The target was a single-stranded DNA-binding protein from Flavobacterium, or possibly one domain of it. The site lay across its strands, a largely nonpolar surface with some charged side chains.

Target sequence: MEIIGRLTADSTVKTIGENRQVLNFSIAMNDSYKPKDGEKKEVTTYVDCSFWRDAKRAQWLKKGAMVQLTGRIGLNAYIDREGNAVARLTFHVNEINILVFAKKEGQPIAVREGMNFVPDVSELPTEDLPF

The starting design was a helical minibinder of 94 residues: GGSSRDRRRIYSAVLQTMRQVVIQLLDQVDDPNSPEARMLRRMLRPVDAMLRRVDNADDSDESSYALDEGIERLKRRFTRMLSRIFSFLRYRRQ

This is the structural model for those sequences.
Amino acid sequence: MEIIGRLTADSTVKTIGENRQVLNFSIAMNDSYKPKDGEKKEVTTYVDCSFWRDAKRAQWLKKGAMVQLTGRIGLNAYIDREGNAVARLTFHVNEINILVFAKKEGQPIAVREGMNFVPDVSELPTEDLPF
Amino acid sequence: GGSSRDRRRIYSAVLQTMRQVVIQLLDQVDDPNSPEARMLRRMLRPVDAMLRRVDNADDSDESSYALDEGIERLKRRFTRMLSRIFSFLRYRRQ
């Protein structure tokens, strides 16, 4: 299965245990349409991606880069720190093809915490429910 | 994990997210009579039915177990549907 989208923020690398790294990023899959009598509508689908094969790819995965991904779509859900139940589309990435690189060097906008759908095992065992 | 109440809240969030995605994708389909539009609309009934089951369930372990199986089946159906729909949308971009 293939999806195409743009990174919403710079990718991050998380170390899990001693030897495992996961590369996390989110993409926006934008589409638009115009109702007959209405303003143009933007429809954006956000997908939280994880890539386990090569964390060094993070150096090229910056906000605004356009990527084509192969892998498997899923759905993850959890209770966030504010007590809200949240569900998100996820994508387990097998291959990454960068179609358009980001032009700006590492300009820090913000690191998107909580966009990672890989459990944070360092604090609580209940970060994910059985989804 | 968590309590049966938290499990039901998680299930509701999953189902509402599925529903929102289906509606968003339906808005992108040009032909309301296309196979893609029919596939998307067929997903809404079981999602809404499961939402009612989640809303009406008590907090017993038996009710939670029954919901787990229904939710997992619906998630698999939903992800299969997305795989077909995203492949179609990609084809139309050519």
């Amino acid at each position: 299965m293939e999806i195409i989208g743009r990174l919403t923020a710079d990718s991050t690398v998380k170390t899990i245990g001693e030897n495992r790294q996961v590369l996390n990023f989110s993409i926006a899959m934008n589409d638009s349409y115009k109702p007959k009598d209405g303003e143009k509508k933007e429809v954006t689908t956000y997908v939280d991606c994880s890539f386990w094969r090569d964390a060094k790819r993070a150096q090229w995965l910056k906000k605004g880069a356009m990527v084509q991904l192969t892998g498997r779509i899923g759905l993850n859900a959890y209770i966030d720190r504010e007590g809200n139940a949240v569900a998100r589309l996820t994508f387990h990435v097998n291959e990454i093809n960068i179609l358009v690189f980001a032009k700006k060097e590492g300009q820090p906008i913000a690191v998107r915490e909580g966009m990672n759908f890989v459990p944070d095992v360092s604090e609580l065992p209940t970060e994910d429910l059985p989804f | 994990g968590g309590s049966s109440r938290d499990r039901r809240r998680i299930y509701s969030a999953v189902l509402q997210t599925m529903r929102q995605v289906v509606i968003q994708l339906l808005d992108q389909v040009d032909d309301p009579n296309s196979p893609e539009a029919r596939m998307l609309r067929r997903m809404l009934r079981p999602v809404d039915a499961m939402l009612r089951r989640v809303d009406n369930a008590d907090d017993s372990d038996e009710s939670s177990y029954a919901l787990d199986e229904g939710i997992e089946r619906l998630k698999r159906r939903f992800t299969r549907m997305l795989s077909r729909i995203f492949s179609f949308l990609r084809y139309r971009r050519q």

The binder's helix 1 lay against target V43, L75 and much of the stretch from A77 to A87. Helix 3 met target M1 through I4, M29, I73 and L89. Each design was made from the best one so far, the incumbent, and compared with it. However plausible they seem, all structures and binding effects here were computed, not measured.

## Design 1

The variant with Y11N, A13Y and Q28H, all in helix 1, was predicted to bind far worse and was dropped. Previously, binder A13 had rested on target A85 and V86, Q28 had touched target V43, and Y11 had lacked a steady partner. Tyrosine may have been too bulky for alanine's space, but the variant could not be placed reliably, so its contacts were unknown.

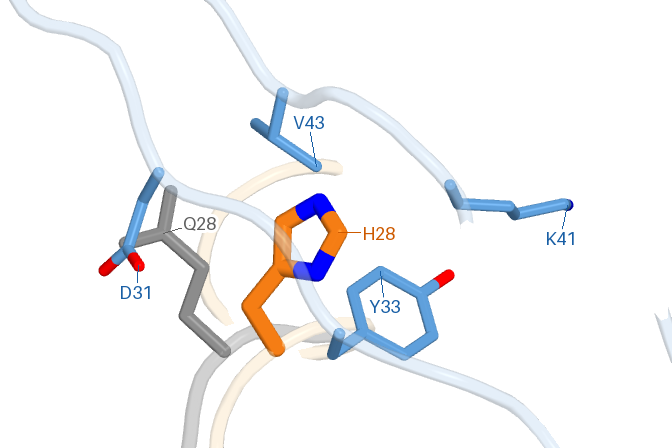
Q28H laid onto the earlier pose near target D31, Y33, K41 and V43, with the old side chain gray, the new one orange and target residues blue. The close-ups each come from a single predicted structure, whose polar contacts are dashed; the description keeps to bonds found in a majority of the models.

## Design 2

Predicted binding after T79L, in helix 3, was far stronger. Threonine had touched target I73, whereas leucine reached both I73 and G74. A longer side chain without a hydroxyl probably suited this nonpolar patch, especially beside glycine, which leaves room for a neighbor. Binder V21 also gained target L89, while F86 lost target I73. This design became the incumbent.

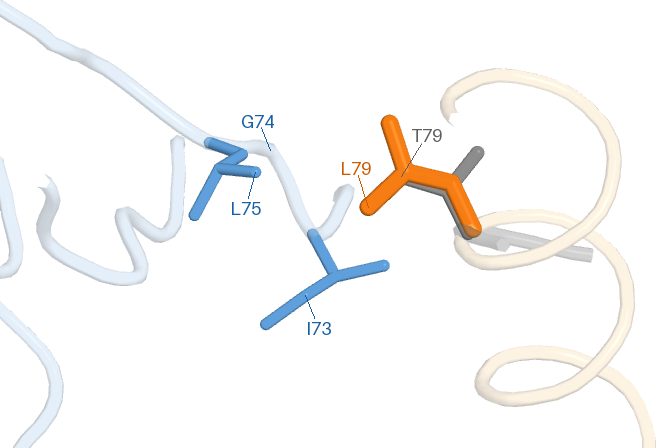
T79L beside target I73, G74 and L75.

## Design 3

Introducing R9I, Q28R and F78Y sharply lowered predicted affinity. In helix 1, I9 traded arginine's hydrogen bond to the target G83 backbone for packing against I79 and A85, and R28 picked up target N30. In helix 3, Y78 lost phenylalanine's contact with target L89. Either loss could have outweighed the new contacts, and the incumbent stayed.

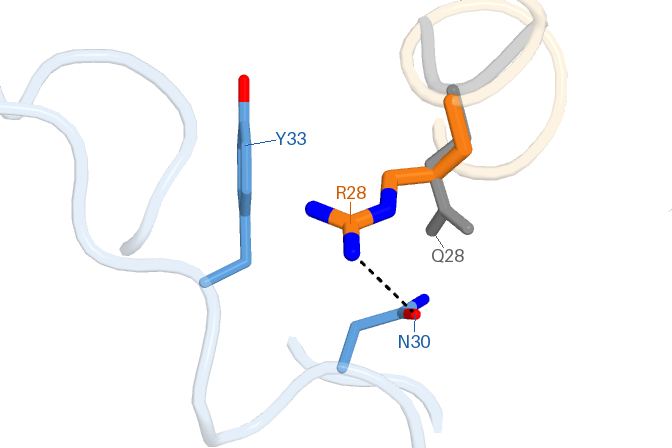
Q28R near target N30 and Y33, with the old binder laid onto the new pose.

## Design 4

With I10T, L79K and L82F, the binder was expected to bind far worse, and none was kept. T10 in helix 1 still touched target Y78 and I79. In helix 3, K79 kept target I73 but lost G74, and F82 moved from target L89 to M1 and I73. Putting polar or charged groups against nonpolar surface was a likely cost, though no replacement was tested alone.

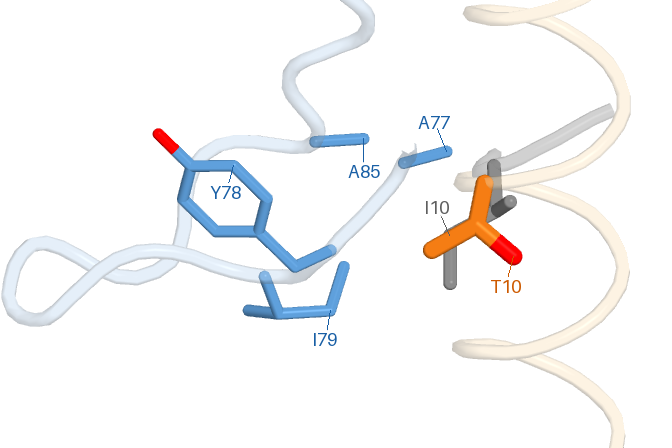
I10T near target A77, Y78, I79 and A85.

## Design 5

Modelled binding after D6Q was about the same, leaving the incumbent in place. Both side chains only grazed target I79 from helix 1, which suggested that the charge here mattered little.

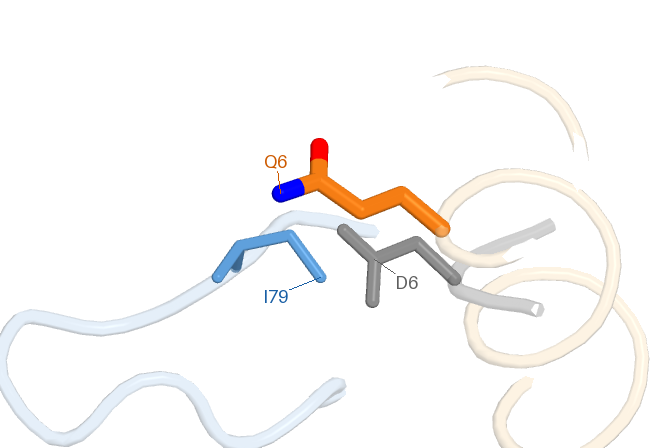
D6Q beside target I79.

## Design 6

Introducing D68G and F86W into helix 3 raised predicted affinity, and both were carried forward. Binder position 68 had no steady target contact either way. W86 met the same target residues as phenylalanine, M1, I3 and M29, and its larger ring may have covered them more fully. Binder D27 also gained a hydrogen bond to target Y33 and a salt bridge with K41. The credit belonged to the pair.

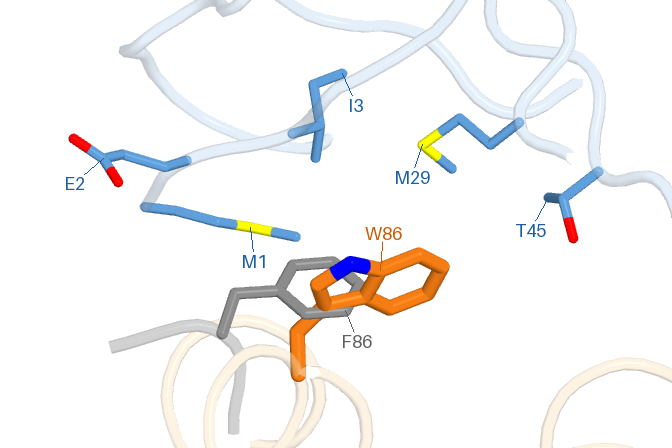
F86W among target M1, E2, I3, M29 and T45.

## Design 7

The variant with L82K and R90I in helix 3 was predicted to bind worse and was set aside. K82 lost leucine's packing against target I73, while I90 exchanged a salt bridge with target D31 for contact with I3 and I4. The binder also shifted. Each replacement had plausibly removed a chemical match, one nonpolar and one charged.

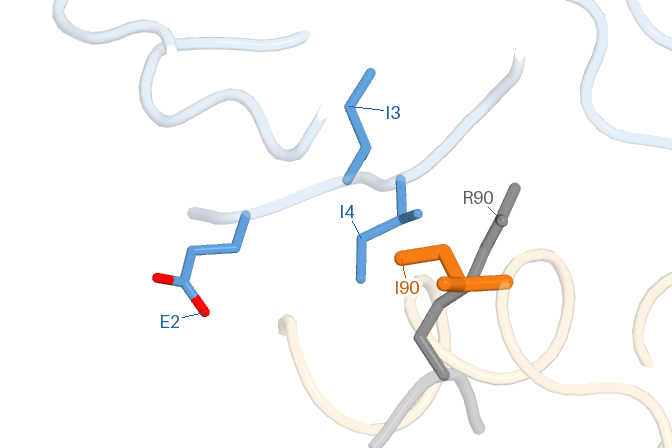
R90I near target E2, I3 and I4, with the old binder laid onto the new pose.

## Design 8

Computed binding after I10L was essentially unchanged, so isoleucine stayed. Leucine kept target A77, Y78 and I79 and added A85. This helix 1 position apparently accepted either branched hydrocarbon.

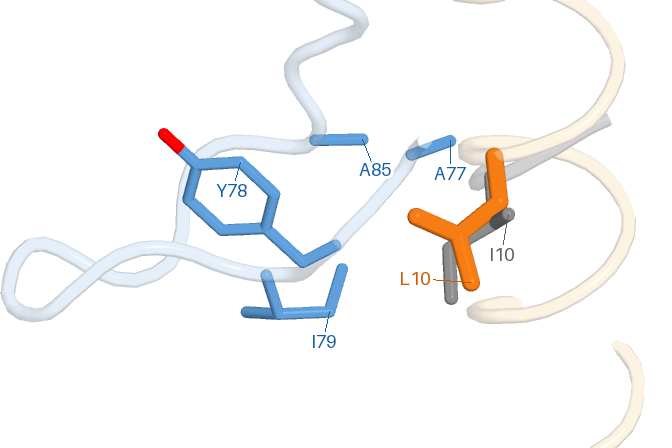
I10L against target A77, Y78, I79 and A85.

## Design 9

Introducing A13W and Q94K greatly reduced predicted affinity, and both were discarded. In helix 1, W13 touched target A85 but lost alanine's contact with V86. Position 94, at the binder's tail, had no steady partner before or after. Together with design 1, this suggested that position 13 lay too close to the target for a large ring.

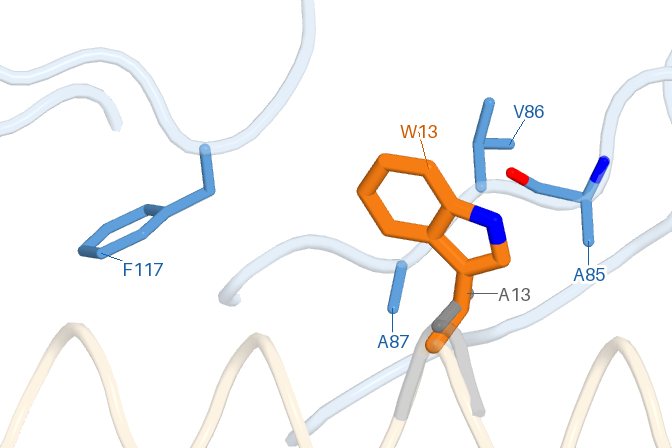
A13W near target A85, V86, A87 and F117.

## Design 10

Carrying V47I and K75I, the binder was expected to bind far worse, so the incumbent stood. Position 47 in helix 2 made no steady target contact in either form. In helix 3, K75 had lain against target L75, but isoleucine lost that contact, and the binder shifted. Lysine's long hydrocarbon stem may have offered useful reach, or I47 may have disturbed the binder's own packing.

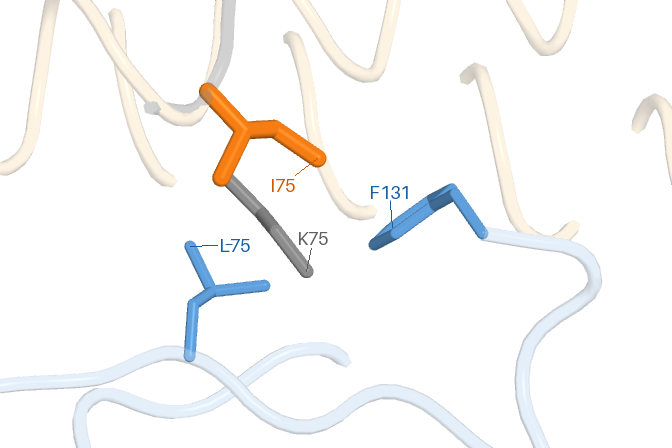
K75I near target L75 and F131.

## Design 11

Predicted binding after D27L, in helix 1, was about the same, and aspartate remained. Leucine still leaned on target Y33 but gave up both the hydrogen bond to it and the salt bridge with target K41. Such polar bonds compete with water and may have been worth little overall.

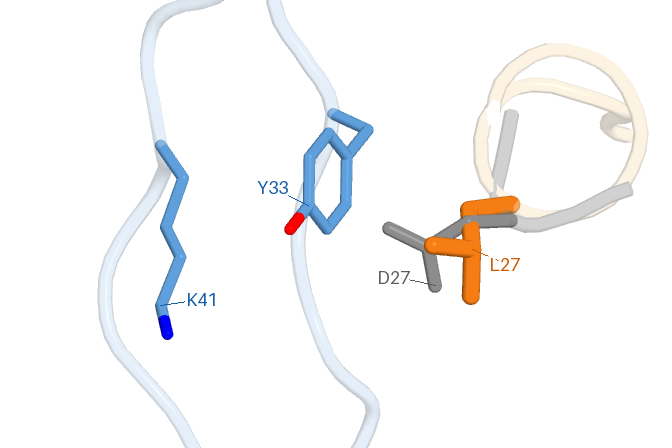
D27L beside target Y33 and K41.

## Design 12

Introducing T17L, V21I and R92Q raised predicted affinity, making a new incumbent. In helix 1, T17 had touched only target A87, whereas leucine also reached L75 and R88. I21 settled against target L89, which valine had only brushed. Position 92 in helix 3 had no steady partner either way. Binder W86 added target I73 and L89, although M18 and L82 each lost a contact. Fuller nonpolar packing was the likely benefit, but no replacement was isolated.

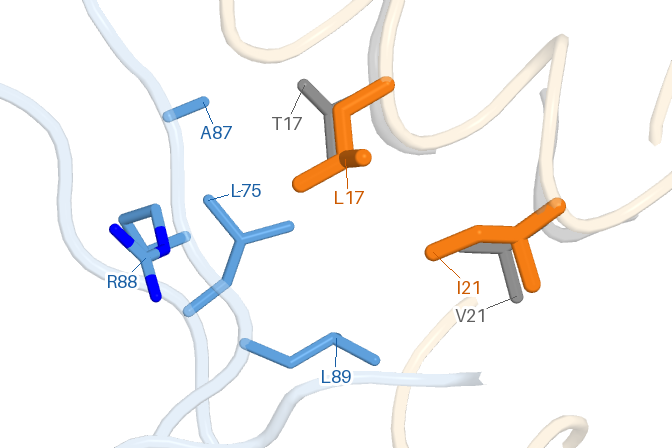
T17L and V21I against target L75, A87, R88 and L89.

## Design 13

The E72K variant was predicted to bind about as well as the incumbent and was not adopted. In helix 3, lysine reached F131, the target's last residue, where glutamate had lacked a steady partner. Touching a possibly mobile chain end seemed to add little.

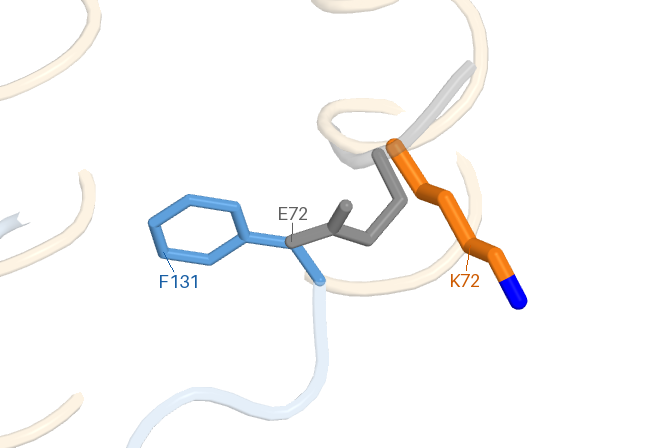
E72K beside target F131.

## Design 14

Modelled binding after I10L, D27N and E72K was much the same, and none was retained. Binder L10 added target A85 and F131, and K72 again met F131. N27 kept its packing against target Y33 but lost both polar bonds. Gains and losses were apparently small or offsetting.

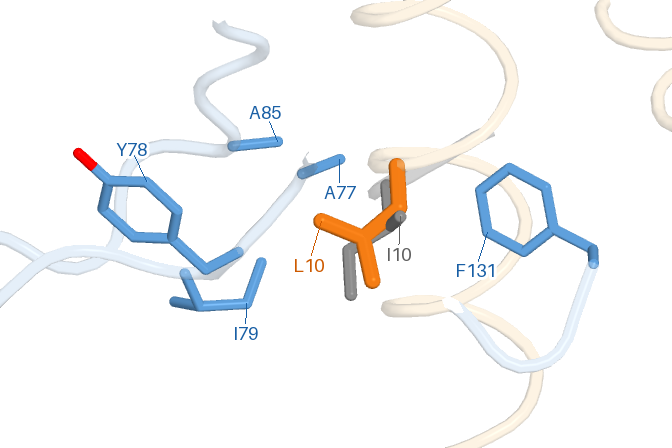
I10L among target A77, Y78, I79, A85 and F131.

## Design 15

Introducing S4A, D27N and S83E left predicted affinity about level and the incumbent unchanged. Position 4 in helix 1 had no steady partner, and position 83 in helix 3 touched target M1 before and after. N27 kept the hydrogen bond to target Y33 but lost the salt bridge with K41, which again looked dispensable.

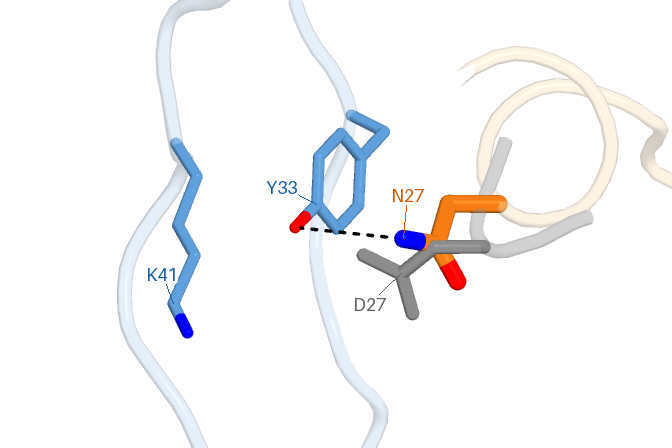
D27N beside target Y33 and K41.

## Design 16

Tried alone on the newer incumbent, I10L was again expected to bind about the same and was not kept. Leucine added target A85 to A77, Y78 and I79, showing once more that an extra contact need not improve a prediction.

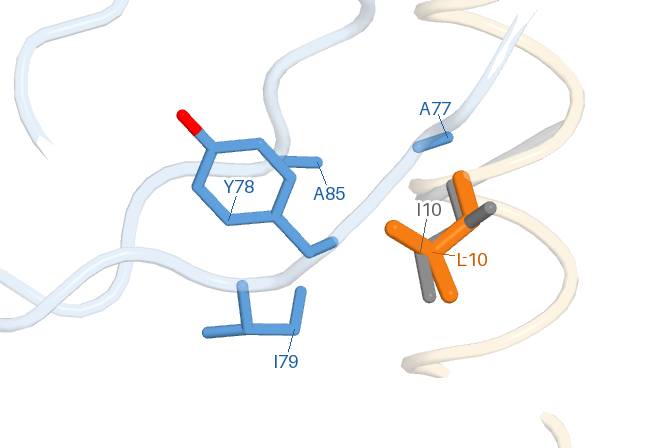
I10L beside target A77, Y78, I79 and A85.

## Design 17

Computed binding after Y11M, in helix 1, was about the same, so tyrosine stayed. Tyrosine had lacked a steady partner, while methionine met target F131, as did binder R7 and I10. I10 lost target A77, however, and engaging the target's tail again brought no evident benefit.

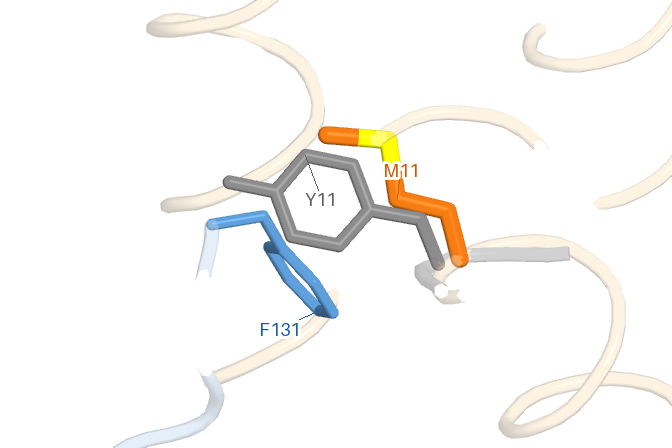
Y11M beside target F131.

## Design 18

Introducing I23T in helix 1 and I71V in helix 3 kept predicted affinity roughly unchanged, and neither was adopted. Neither position made steady target contact before or after, which probably explained the indifference.

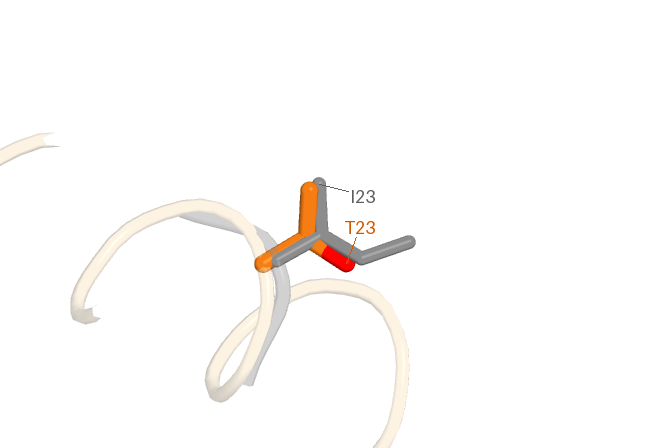
I23T, with no target residue close enough to be drawn.

## What the target favored

Design 12 was the best overall. It carried T17L, V21I, D68G, T79L, F86W and R92Q, had a confidently modelled interface, and was predicted to bind far better than the start.

Final sequence: GGSSRDRRRIYSAVLQLMRQIVIQLLDQVDDPNSPEARMLRRMLRPVDAMLRRVDNADDSDESSYALGEGIERLKRRFLRMLSRIWSFLRYQRQ

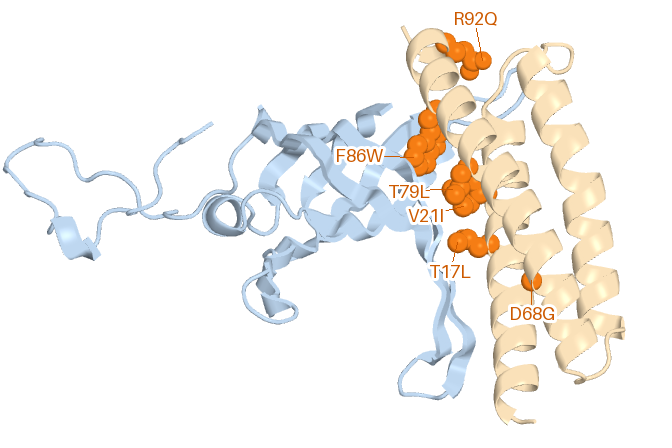
The final complex, with the target pale blue, the binder pale orange and side chains that differ from the start as orange spheres.

The predictions favored nonpolar side chains sized to the target's strands. The clearest case was leucine at binder position 79, over target I73 and G74. Supported only in combination were W86 against target M1, I3 and M29, L17 against target L75 and A87, and I21 against target L89. Binder position 10 took isoleucine or leucine equally well, while position 13 appeared to need a small residue.

The predictions also favored keeping binder R9, K75, F78, L82 and R90, and avoiding rings at 13, threonine at 10 and lysine at 79 or 82, although all this evidence came from combined replacements. The charge at binder positions 6 and 27 seemed optional, and reaching for target F131 offered no predicted advantage.